A leucine, flanked by a phenylalanine and a lysine on a target helix, lay at the centre of the surface covered by the starting nanobody. The target was heart fatty acid-binding protein from Parachela, possibly a single domain of it. All structures were generated by modelling, and all effects on binding were predicted by scoring those interfaces rather than measured.

Target sequence: MADITGKYSLESSENFDEYMQSIGVGFLKRKAASALSTAVVDITKTGPDAYVLKTTTTLKTTELPFVLNKEVPETTIDGREVKALFTLDGNILKQKQTGADGFESTIDREFTPTGLIATLYHKNVTAVRKYKKV

Starting nanobody: QVQLQESGGGVVGPGGSLRLACAFSGRDQSSEIQAWFRQTPGEERDFVAAILGDGRIHSYGDFVEGRFTITRDNAKNTVNLQMNFLKPEDTADYYCAAANLKDNNINPDYWGQGTQVTVSS

Predicted starting complex, target first:
Amino acid sequence: MADITGKYSLESSENFDEYMQSIGVGFLKRKAASALSTAVVDITKTGPDAYVLKTTTTLKTTELPFVLNKEVPETTIDGREVKALFTLDGNILKQKQTGADGFESTIDREFTPTGLIATLYHKNVTAVRKYKKV
Amino acid sequence: QVQLQESGGGVVGPGGSLRLACAFSGRDQSSEIQAWFRQTPGEERDFVAAILGDGRIHSYGDFVEGRFTITRDNAKNTVNLQMNFLKPEDTADYYCAAANLKDNNINPDYWGQGTQVTVSS
């Protein structure tokens, strides 16, 4: 079982504006995200299969408690209400989001000793965000 | 509920200056993002400048090339755009926009009515 706990600081981001546009994030909010390039992800364990995913940016901190293989409610950073299902496949934490009107998006986080690589999918759009473990 | 009102547009010659102001009224005085966009007929709105957070974080569109400065006056509840060295291609309708980063809505952008800037020789 891979250890996913730790703090990770964003180092690079590719195609994230297209991903945000694909899921419906407004132009002004996307420009704000481009201007705010800092993000820290902090994953802590709260039980055998239970964790909290904390994300901190310059303007906002969010926390998402989750249990592996159990759907939890999530409000996305853009304000969408979804159901999130987290599963762990080796060293990859997979998050599947499903919502109204057939909305689906996935975020795969591959953990390494030095960091994590998040790959975000919506329809035919893929974004990659790379973090260094701190 | 948030209302944005632009002022300061007009006609100037090339190389001239104008100062645009955007006044906020309504219930949401804590908008986290305030911005200026511009639009010419038949084109999509183009990003000019944004100011975020406590006013220390700002960004500009590439075409600005150091000629414009966005500032916030919290006492007057305004966001201002100082435009210097204006060129004919800066001719457009200029729109003020705002959004609140703490808002859970996916598309809650607020827009003003626009103010015309004309740069003519």

Numbering runs sequentially along each chain, not by an antibody scheme. Initially, the binder's Ile33 (CDR1), Phe37 (framework), Ala99 and Asp109 (CDR3) surrounded target Leu28. CDR2 rested on target Ala32 and Leu36, while CDR3 reached target Leu59, Asp78 and Gly79. Every substitution was made in the binder, and each mutant was compared with the baseline, the best design up to that point.

Three CDR3 substitutions, asparagine 100 to alanine, isoleucine 106 to phenylalanine and proline 108 to phenylalanine, were expected to reduce affinity. Ile106 had lain against target Asp78 and Gly79, with a backbone hydrogen bond to the former; the other two made little contact. The mutant could not be placed reliably, leaving the cause unresolved.

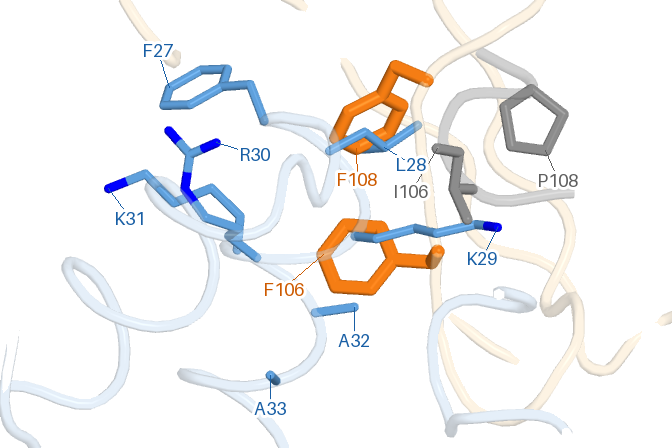
Isoleucine 106 and proline 108 to phenylalanine, overlaid on the earlier pose near target Phe27 to Ala33, with old side chains gray, new ones orange and target residues blue. The close-ups each come from a single predicted structure, whose polar contacts are dashed; some don't hold up in repeat predictions, and the text doesn't count them.

Alanine 35 to leucine (CDR1) with leucine 52 to isoleucine (CDR2) was predicted to destabilize the complex. Ala35 had grazed target Leu28, and Leu52 had packed against target Ala32 and Leu36. Added bulk or altered branching may have spoiled the fit, but no dependable pose emerged.

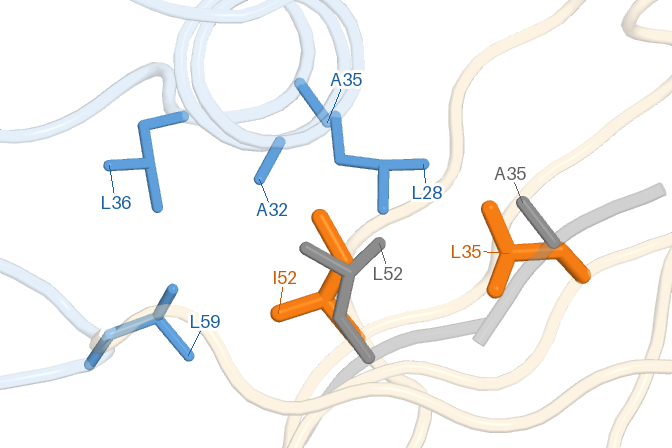
Leucine 52 to isoleucine and alanine 35 to leucine, with target Leu28, Ala32 and Leu36.

Predicted affinity was higher with isoleucine 57 to threonine, leucine 101 to phenylalanine, proline 108 to lysine and aspartate 109 to glutamate, and this mutant became the baseline. Asp109 had only packed against target Leu28, whereas Glu109 also hydrogen-bonded to the backbone of target Phe27, Leu28 and Lys29. The extra methylene plausibly brought the carboxylate within reach of amides at the start of the helix. Phe101 added target Lys29 to its Leu59 contact, Thr57 loosened from target Leu36, and Lys108 found no lasting partner. Their separate contributions were not isolated.

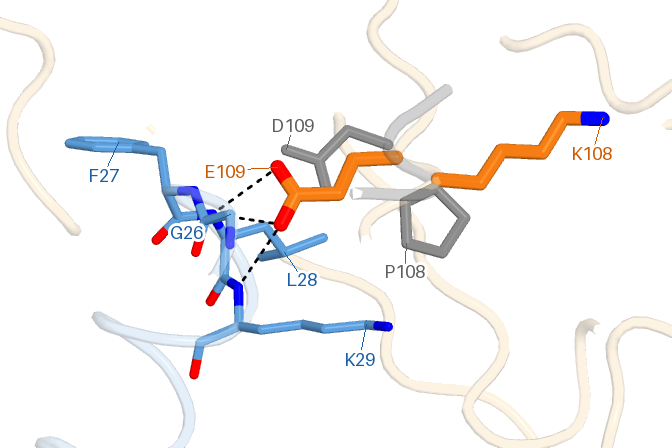
Aspartate 109 to glutamate and proline 108 to lysine, with target Gly26 to Lys29.

Isoleucine 33 to leucine, leucine 52 to phenylalanine, serine 59 to aspartate and alanine 97 to isoleucine were together expected to reduce affinity sharply. All four original residues touched the target, with Ser59 hydrogen-bonding to the backbone of target Ala35. Crowding or a charge beside target Leu36 could have been responsible, although the mutant's position was too uncertain to tell.

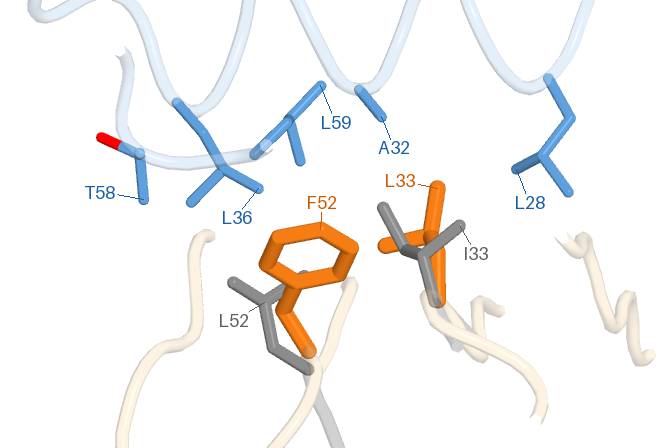
Leucine 52 to phenylalanine and isoleucine 33 to leucine, overlaid on the earlier pose near target Ala32, Leu36 and Leu59.

Serine 59 to alanine with alanine 97 to valine gave lower predicted affinity. Ala59 still packed against target Ala35 and Leu36 but had no hydroxyl for the hydrogen bond. Val97 stayed on target Leu28, yet three other CDR3 residues lost contacts, suggesting that the larger side chain had nudged the loop.

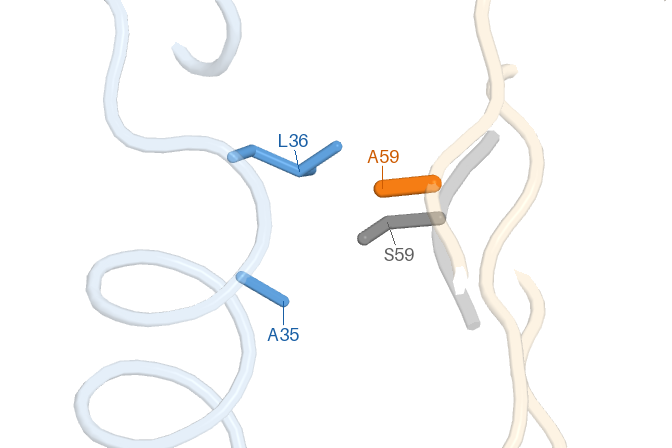
Serine 59 to alanine, with target Ala35 and Leu36.

Combining isoleucine 33 to threonine, leucine 52 to phenylalanine, alanine 98 to valine and phenylalanine 101 to serine was predicted to destabilize the complex. Ser101 was too small to reproduce the ring's packing on target Lys29 and Leu59. Thr33 moved from target Ala32 to Leu28, Phe52 exchanged target Thr58 for Ala32, and Val98 remained marginal. The binder's Ser59 also lost its hydrogen bond, a second possible cost.

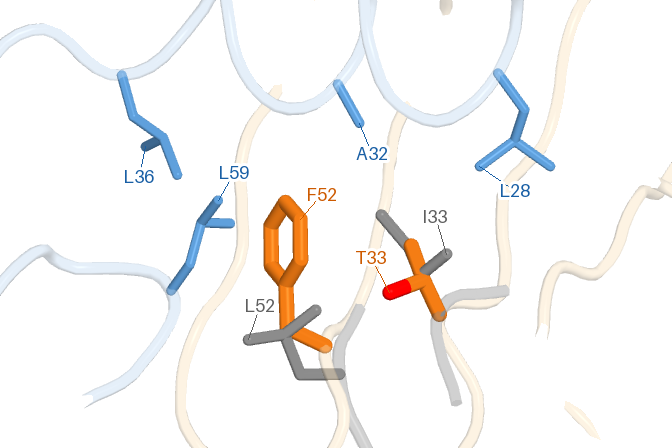
Leucine 52 to phenylalanine and isoleucine 33 to threonine near target Leu28, Ala32 and Leu59, with the old binder overlaid on the new pose.

In CDR2, threonine 57 to leucine and histidine 58 to tyrosine were expected to reduce affinity. Both positions lost their faint contact with target Leu36, and Leu57 only brushed target Thr58. The larger side chains gained nothing, but such small differences did not clearly explain the outcome.

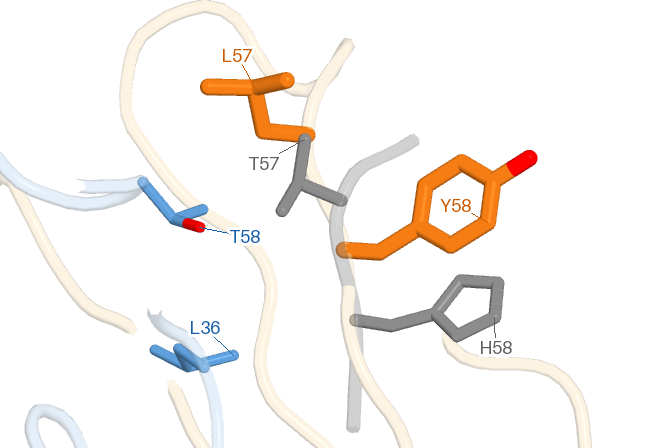
Threonine 57 to leucine and histidine 58 to tyrosine, with target Leu36 and Thr58.

Isoleucine 33 to proline, leucine 52 to alanine and alanine 99 to leucine left predicted affinity essentially unchanged, and the baseline was retained. Ala52 gave up most of the leucine's packing, while Leu99 extended to target Ala32 and Pro33 shifted from that residue to target Leu59. Hydrophobic gains and losses apparently cancelled.

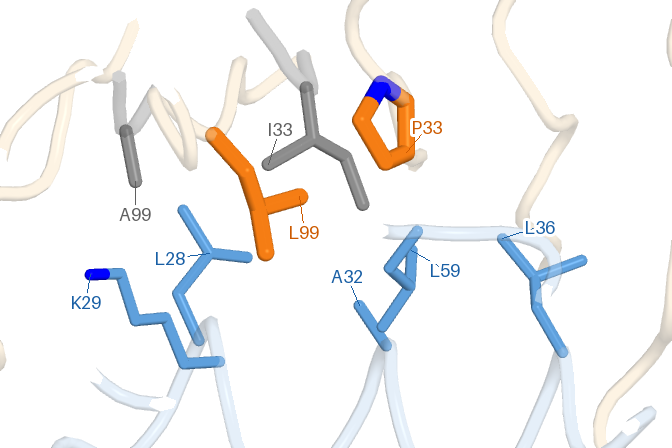
Alanine 99 to leucine and isoleucine 33 to proline, with target Leu28, Ala32 and Leu59.

Isoleucine 106 to valine with asparagine 107 to glycine was predicted to leave stability about the same, and neither was kept. Val106 traded target Asp78 and Gly79 for Gly24, while Gly107 lost only glancing contacts. This part of CDR3 seemed able to use either target loop.

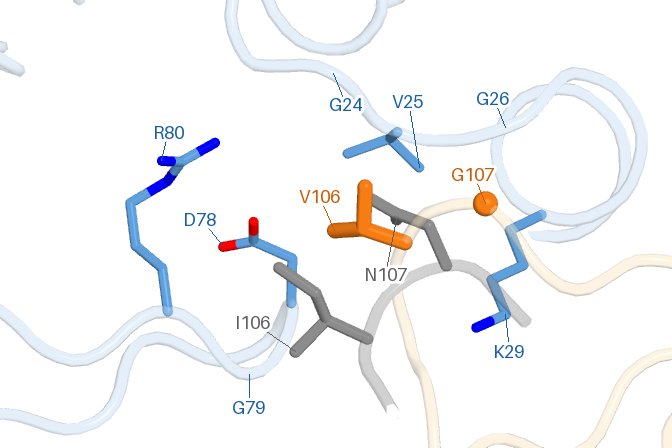
Isoleucine 106 to valine and asparagine 107 to glycine, with target Gly24, Asp78 and Gly79.

Predicted affinity was far lower after leucine 52 to histidine and glutamate 109 to leucine. No credible pose was obtained. Leucine could not accept the glutamate's three backbone hydrogen bonds, and histidine brought a polar ring to a position that had packed on target Leu36, Thr58 and Leu59; either might have mattered.

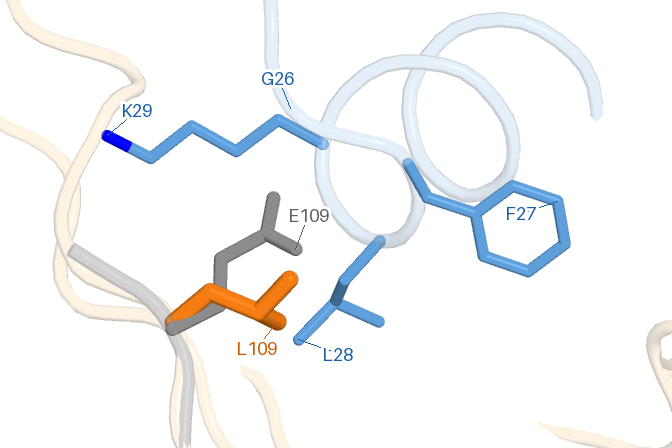
Glutamate 109 to leucine, overlaid on the earlier pose beside target Gly26 to Lys29.

Isoleucine 33 to valine and isoleucine 106 to proline were expected to enhance affinity, and both entered the baseline. Direct packing actually lightened: Val33 skimmed target Ala32 and Leu59, and Pro106 lay loosely by target Gly24 to Gly26 and Asp78. However, the backbone of binder Asn100 gained a hydrogen bond to target Lys29. Proline, which restricts backbone rotation, may have favoured a suitable CDR3 shape.

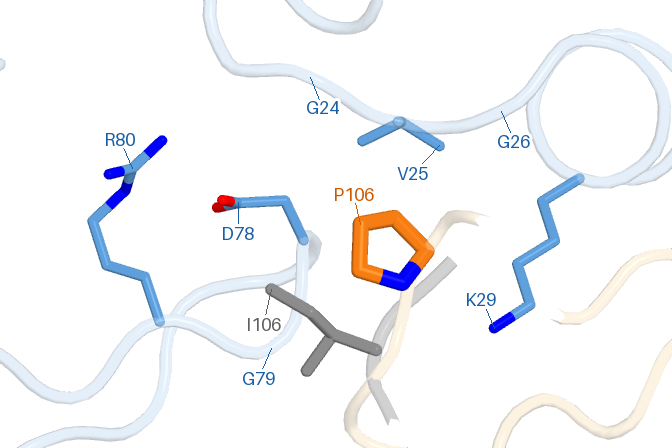
Isoleucine 106 to proline, with target Gly24 to Gly26, Lys29 and Asp78.

Glutamate 32 to histidine with leucine 52 to alanine was predicted to stabilize the complex, and the pair was carried forward. Position 32 had no stable contact before or after, and Ala52 relaxed the packing on target Thr58. Meanwhile, binder Val33 settled onto target Ala32 and Leu59, and binder Thr57 onto target Thr58. The smaller residue perhaps let its neighbours approach, though it had brought no net gain in an earlier combination.

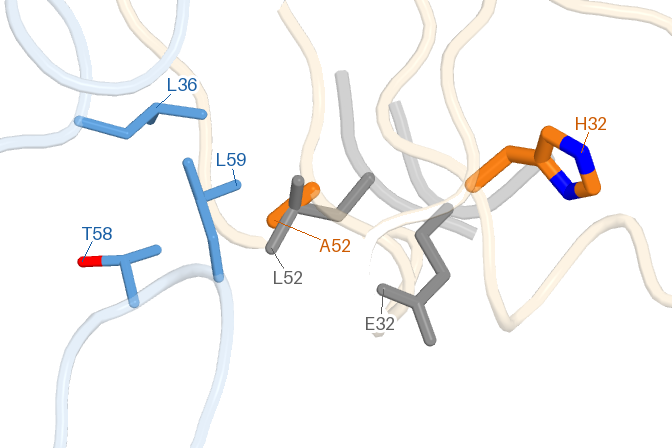
Leucine 52 to alanine and glutamate 32 to histidine, with target Leu36, Thr58 and Leu59.

Histidine 32 to lysine, asparagine 100 to aspartate, asparagine 104 to proline and glutamate 109 to aspartate lowered predicted affinity. Asp109 formed a salt bridge with target Lys29 but lost all three hydrogen bonds to the helix backbone, possibly a poor exchange. Asp100 kept its backbone bond, Pro104 moved from target Thr75 to Gly79, and Lys32 remained unengaged.

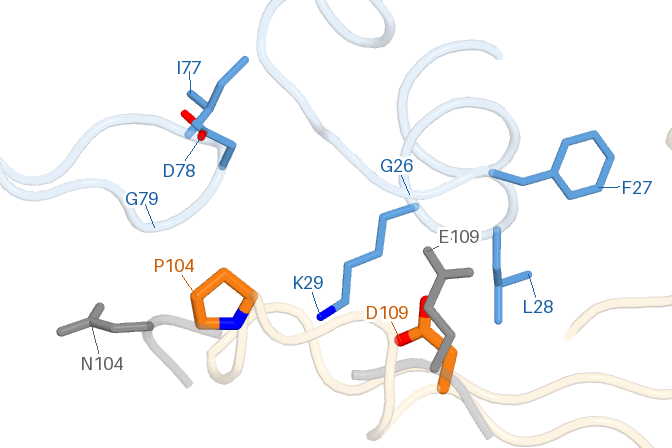
Glutamate 109 to aspartate and asparagine 104 to proline, with target Phe27 to Lys29 and Gly79.

Alanine 52 to glycine, threonine 57 to alanine, phenylalanine 101 to alanine and asparagine 104 to threonine were expected to reduce affinity. Ala101 surrendered firm packing on target Lys29, Ala32 and Leu59, both CDR2 positions scarcely reached target Thr58, and Thr104 turned to target Gly79. The binder shifted and its Ser59 hydrogen bond disappeared, suggesting that too much supporting surface had been removed.

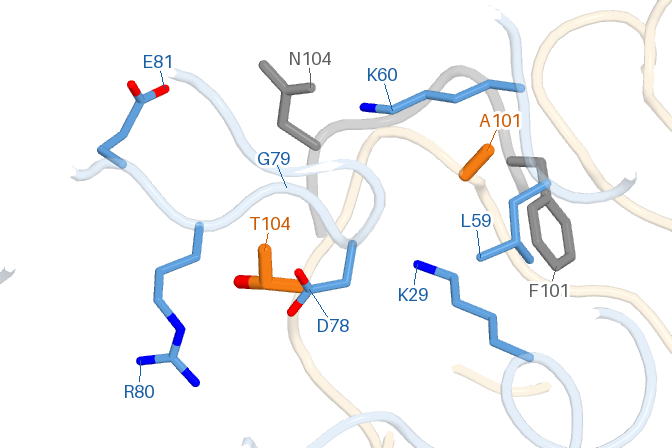
Phenylalanine 101 to alanine and asparagine 104 to threonine, with target Lys29, Leu59 and Gly79.

Serine 31 to leucine, lysine 102 to asparagine and asparagine 104 to proline raised predicted affinity and formed the new baseline. Lys102 had lacked a partner, whereas Asn102 hydrogen-bonded to target Lys60, which also engaged binder His32 and the Phe101 backbone. Replacing a positive charge with a neutral amide may have eased the approach to this lysine. Leu31 made no persistent contact, and Pro104 left target Thr75 to graze Gly79 and Arg80.

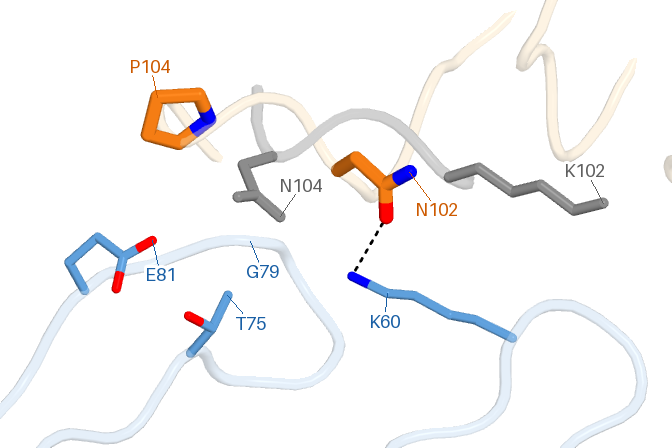
Asparagine 104 to proline and lysine 102 to asparagine, with target Lys60, Thr75 and Gly79.

Serine 59 to threonine with glutamate 109 to tyrosine was predicted to destabilize the complex severely. Thr59 lost both the hydrogen bond to target Ala35 and the packing on Leu36, despite retaining a hydroxyl. Tyr109 bonded to the backbone of target Phe27 and Leu28 but not Lys29, and a bulky neutral phenol was probably a poor replacement for a carboxylate at the helix end.

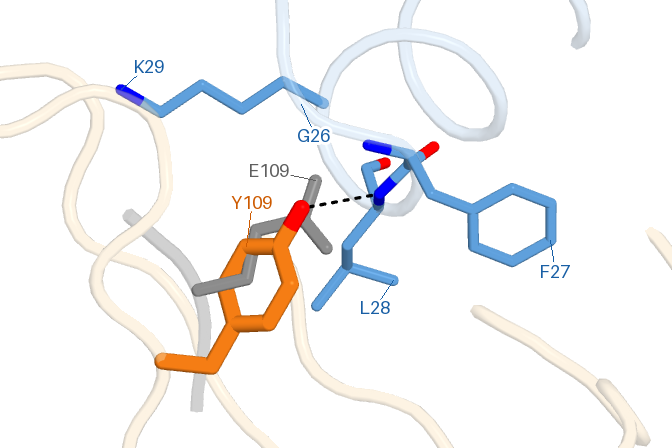
Glutamate 109 to tyrosine, with target Gly26 to Lys29.

Alanine 98 to leucine and lysine 108 to arginine were expected to reduce affinity greatly. Leu98 still only grazed target Leu28, and Arg108 lost a slight contact with target Lys29. The larger losses lay elsewhere: binder His32 left target Lys60, Val33 left target Leu28, and Phe101 lost a backbone bond to target Gly79. This suggested indirect distortion of the loops.

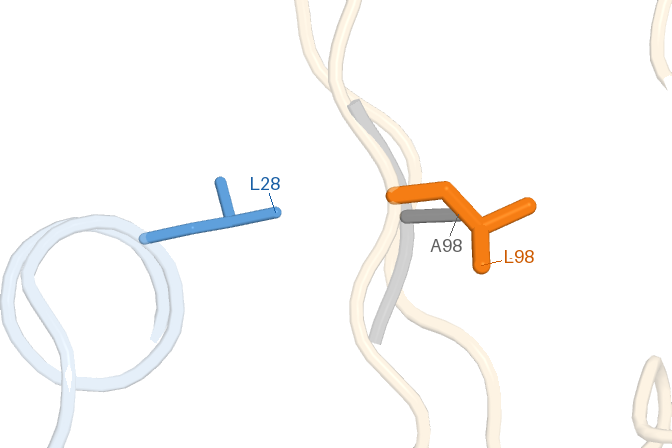
Alanine 98 to leucine, with target Leu28.

With histidine 58 to alanine, asparagine 105 to aspartate and glutamate 109 to aspartate, predicted affinity was about the same, so the baseline stood. Asp109 kept only the hydrogen bond to target Leu28, while the Asp105 backbone gained one to target Lys29, perhaps in compensation. Ala58 remained peripheral. The shorter acid was therefore tolerated in this setting.

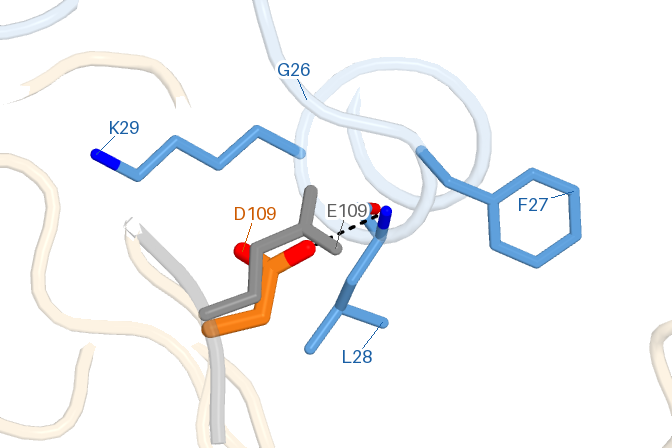
Glutamate 109 to aspartate, with target Gly26 to Lys29.

The best design overall was the baseline established when Leu31, Asn102 and Pro104 were introduced. It also carried His32, Val33, Ala52, Thr57, Phe101, Pro106, Lys108 and Glu109. Its interface was modelled with confidence, and its predicted affinity was far higher than that of the starting nanobody.

Final design: QVQLQESGGGVVGPGGSLRLACAFSGRDQSLHVQAWFRQTPGEERDFVAAIAGDGRTHSYGDFVEGRFTITRDNAKNTVNLQMNFLKPEDTADYYCAAANFNDPNPNKEYWGQGTQVTVSS

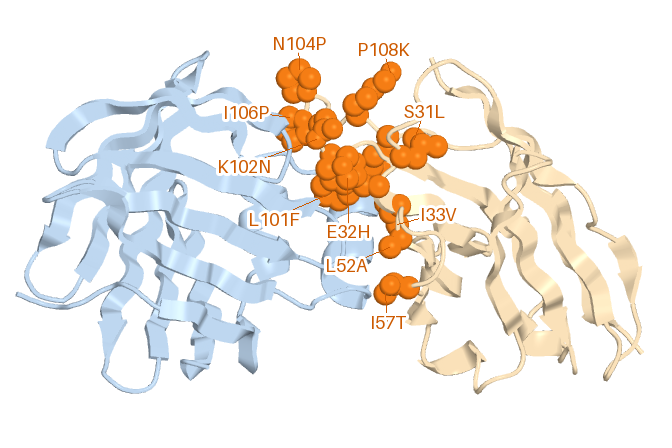
The final complex, with the target pale blue, the binder pale orange and side chains differing from the start as orange spheres.

Because substitutions were always made in groups, preferences at single positions remained inferences. The predictions favoured hydrophobic cover for target Phe27 and Leu28, supplied by binder Val33, Phe37, Ala97, Ala99 and Trp111, with an acid at binder position 109, preferably glutamate, meeting the helix backbone. They also favoured serine at binder position 59 for the backbone of target Ala35, an aromatic ring at 101 across target Lys29 and Leu59, and a neutral hydrogen-bonding partner at 102 for target Lys60. Compact residues suited the surroundings, namely alanine at binder position 52, threonine at 57 and proline at 106. The changes to avoid, on these predictions, were loss of the acid at 109, replacement of Ser59, small residues at 101, rings at 52, and added bulk at 97 or 98.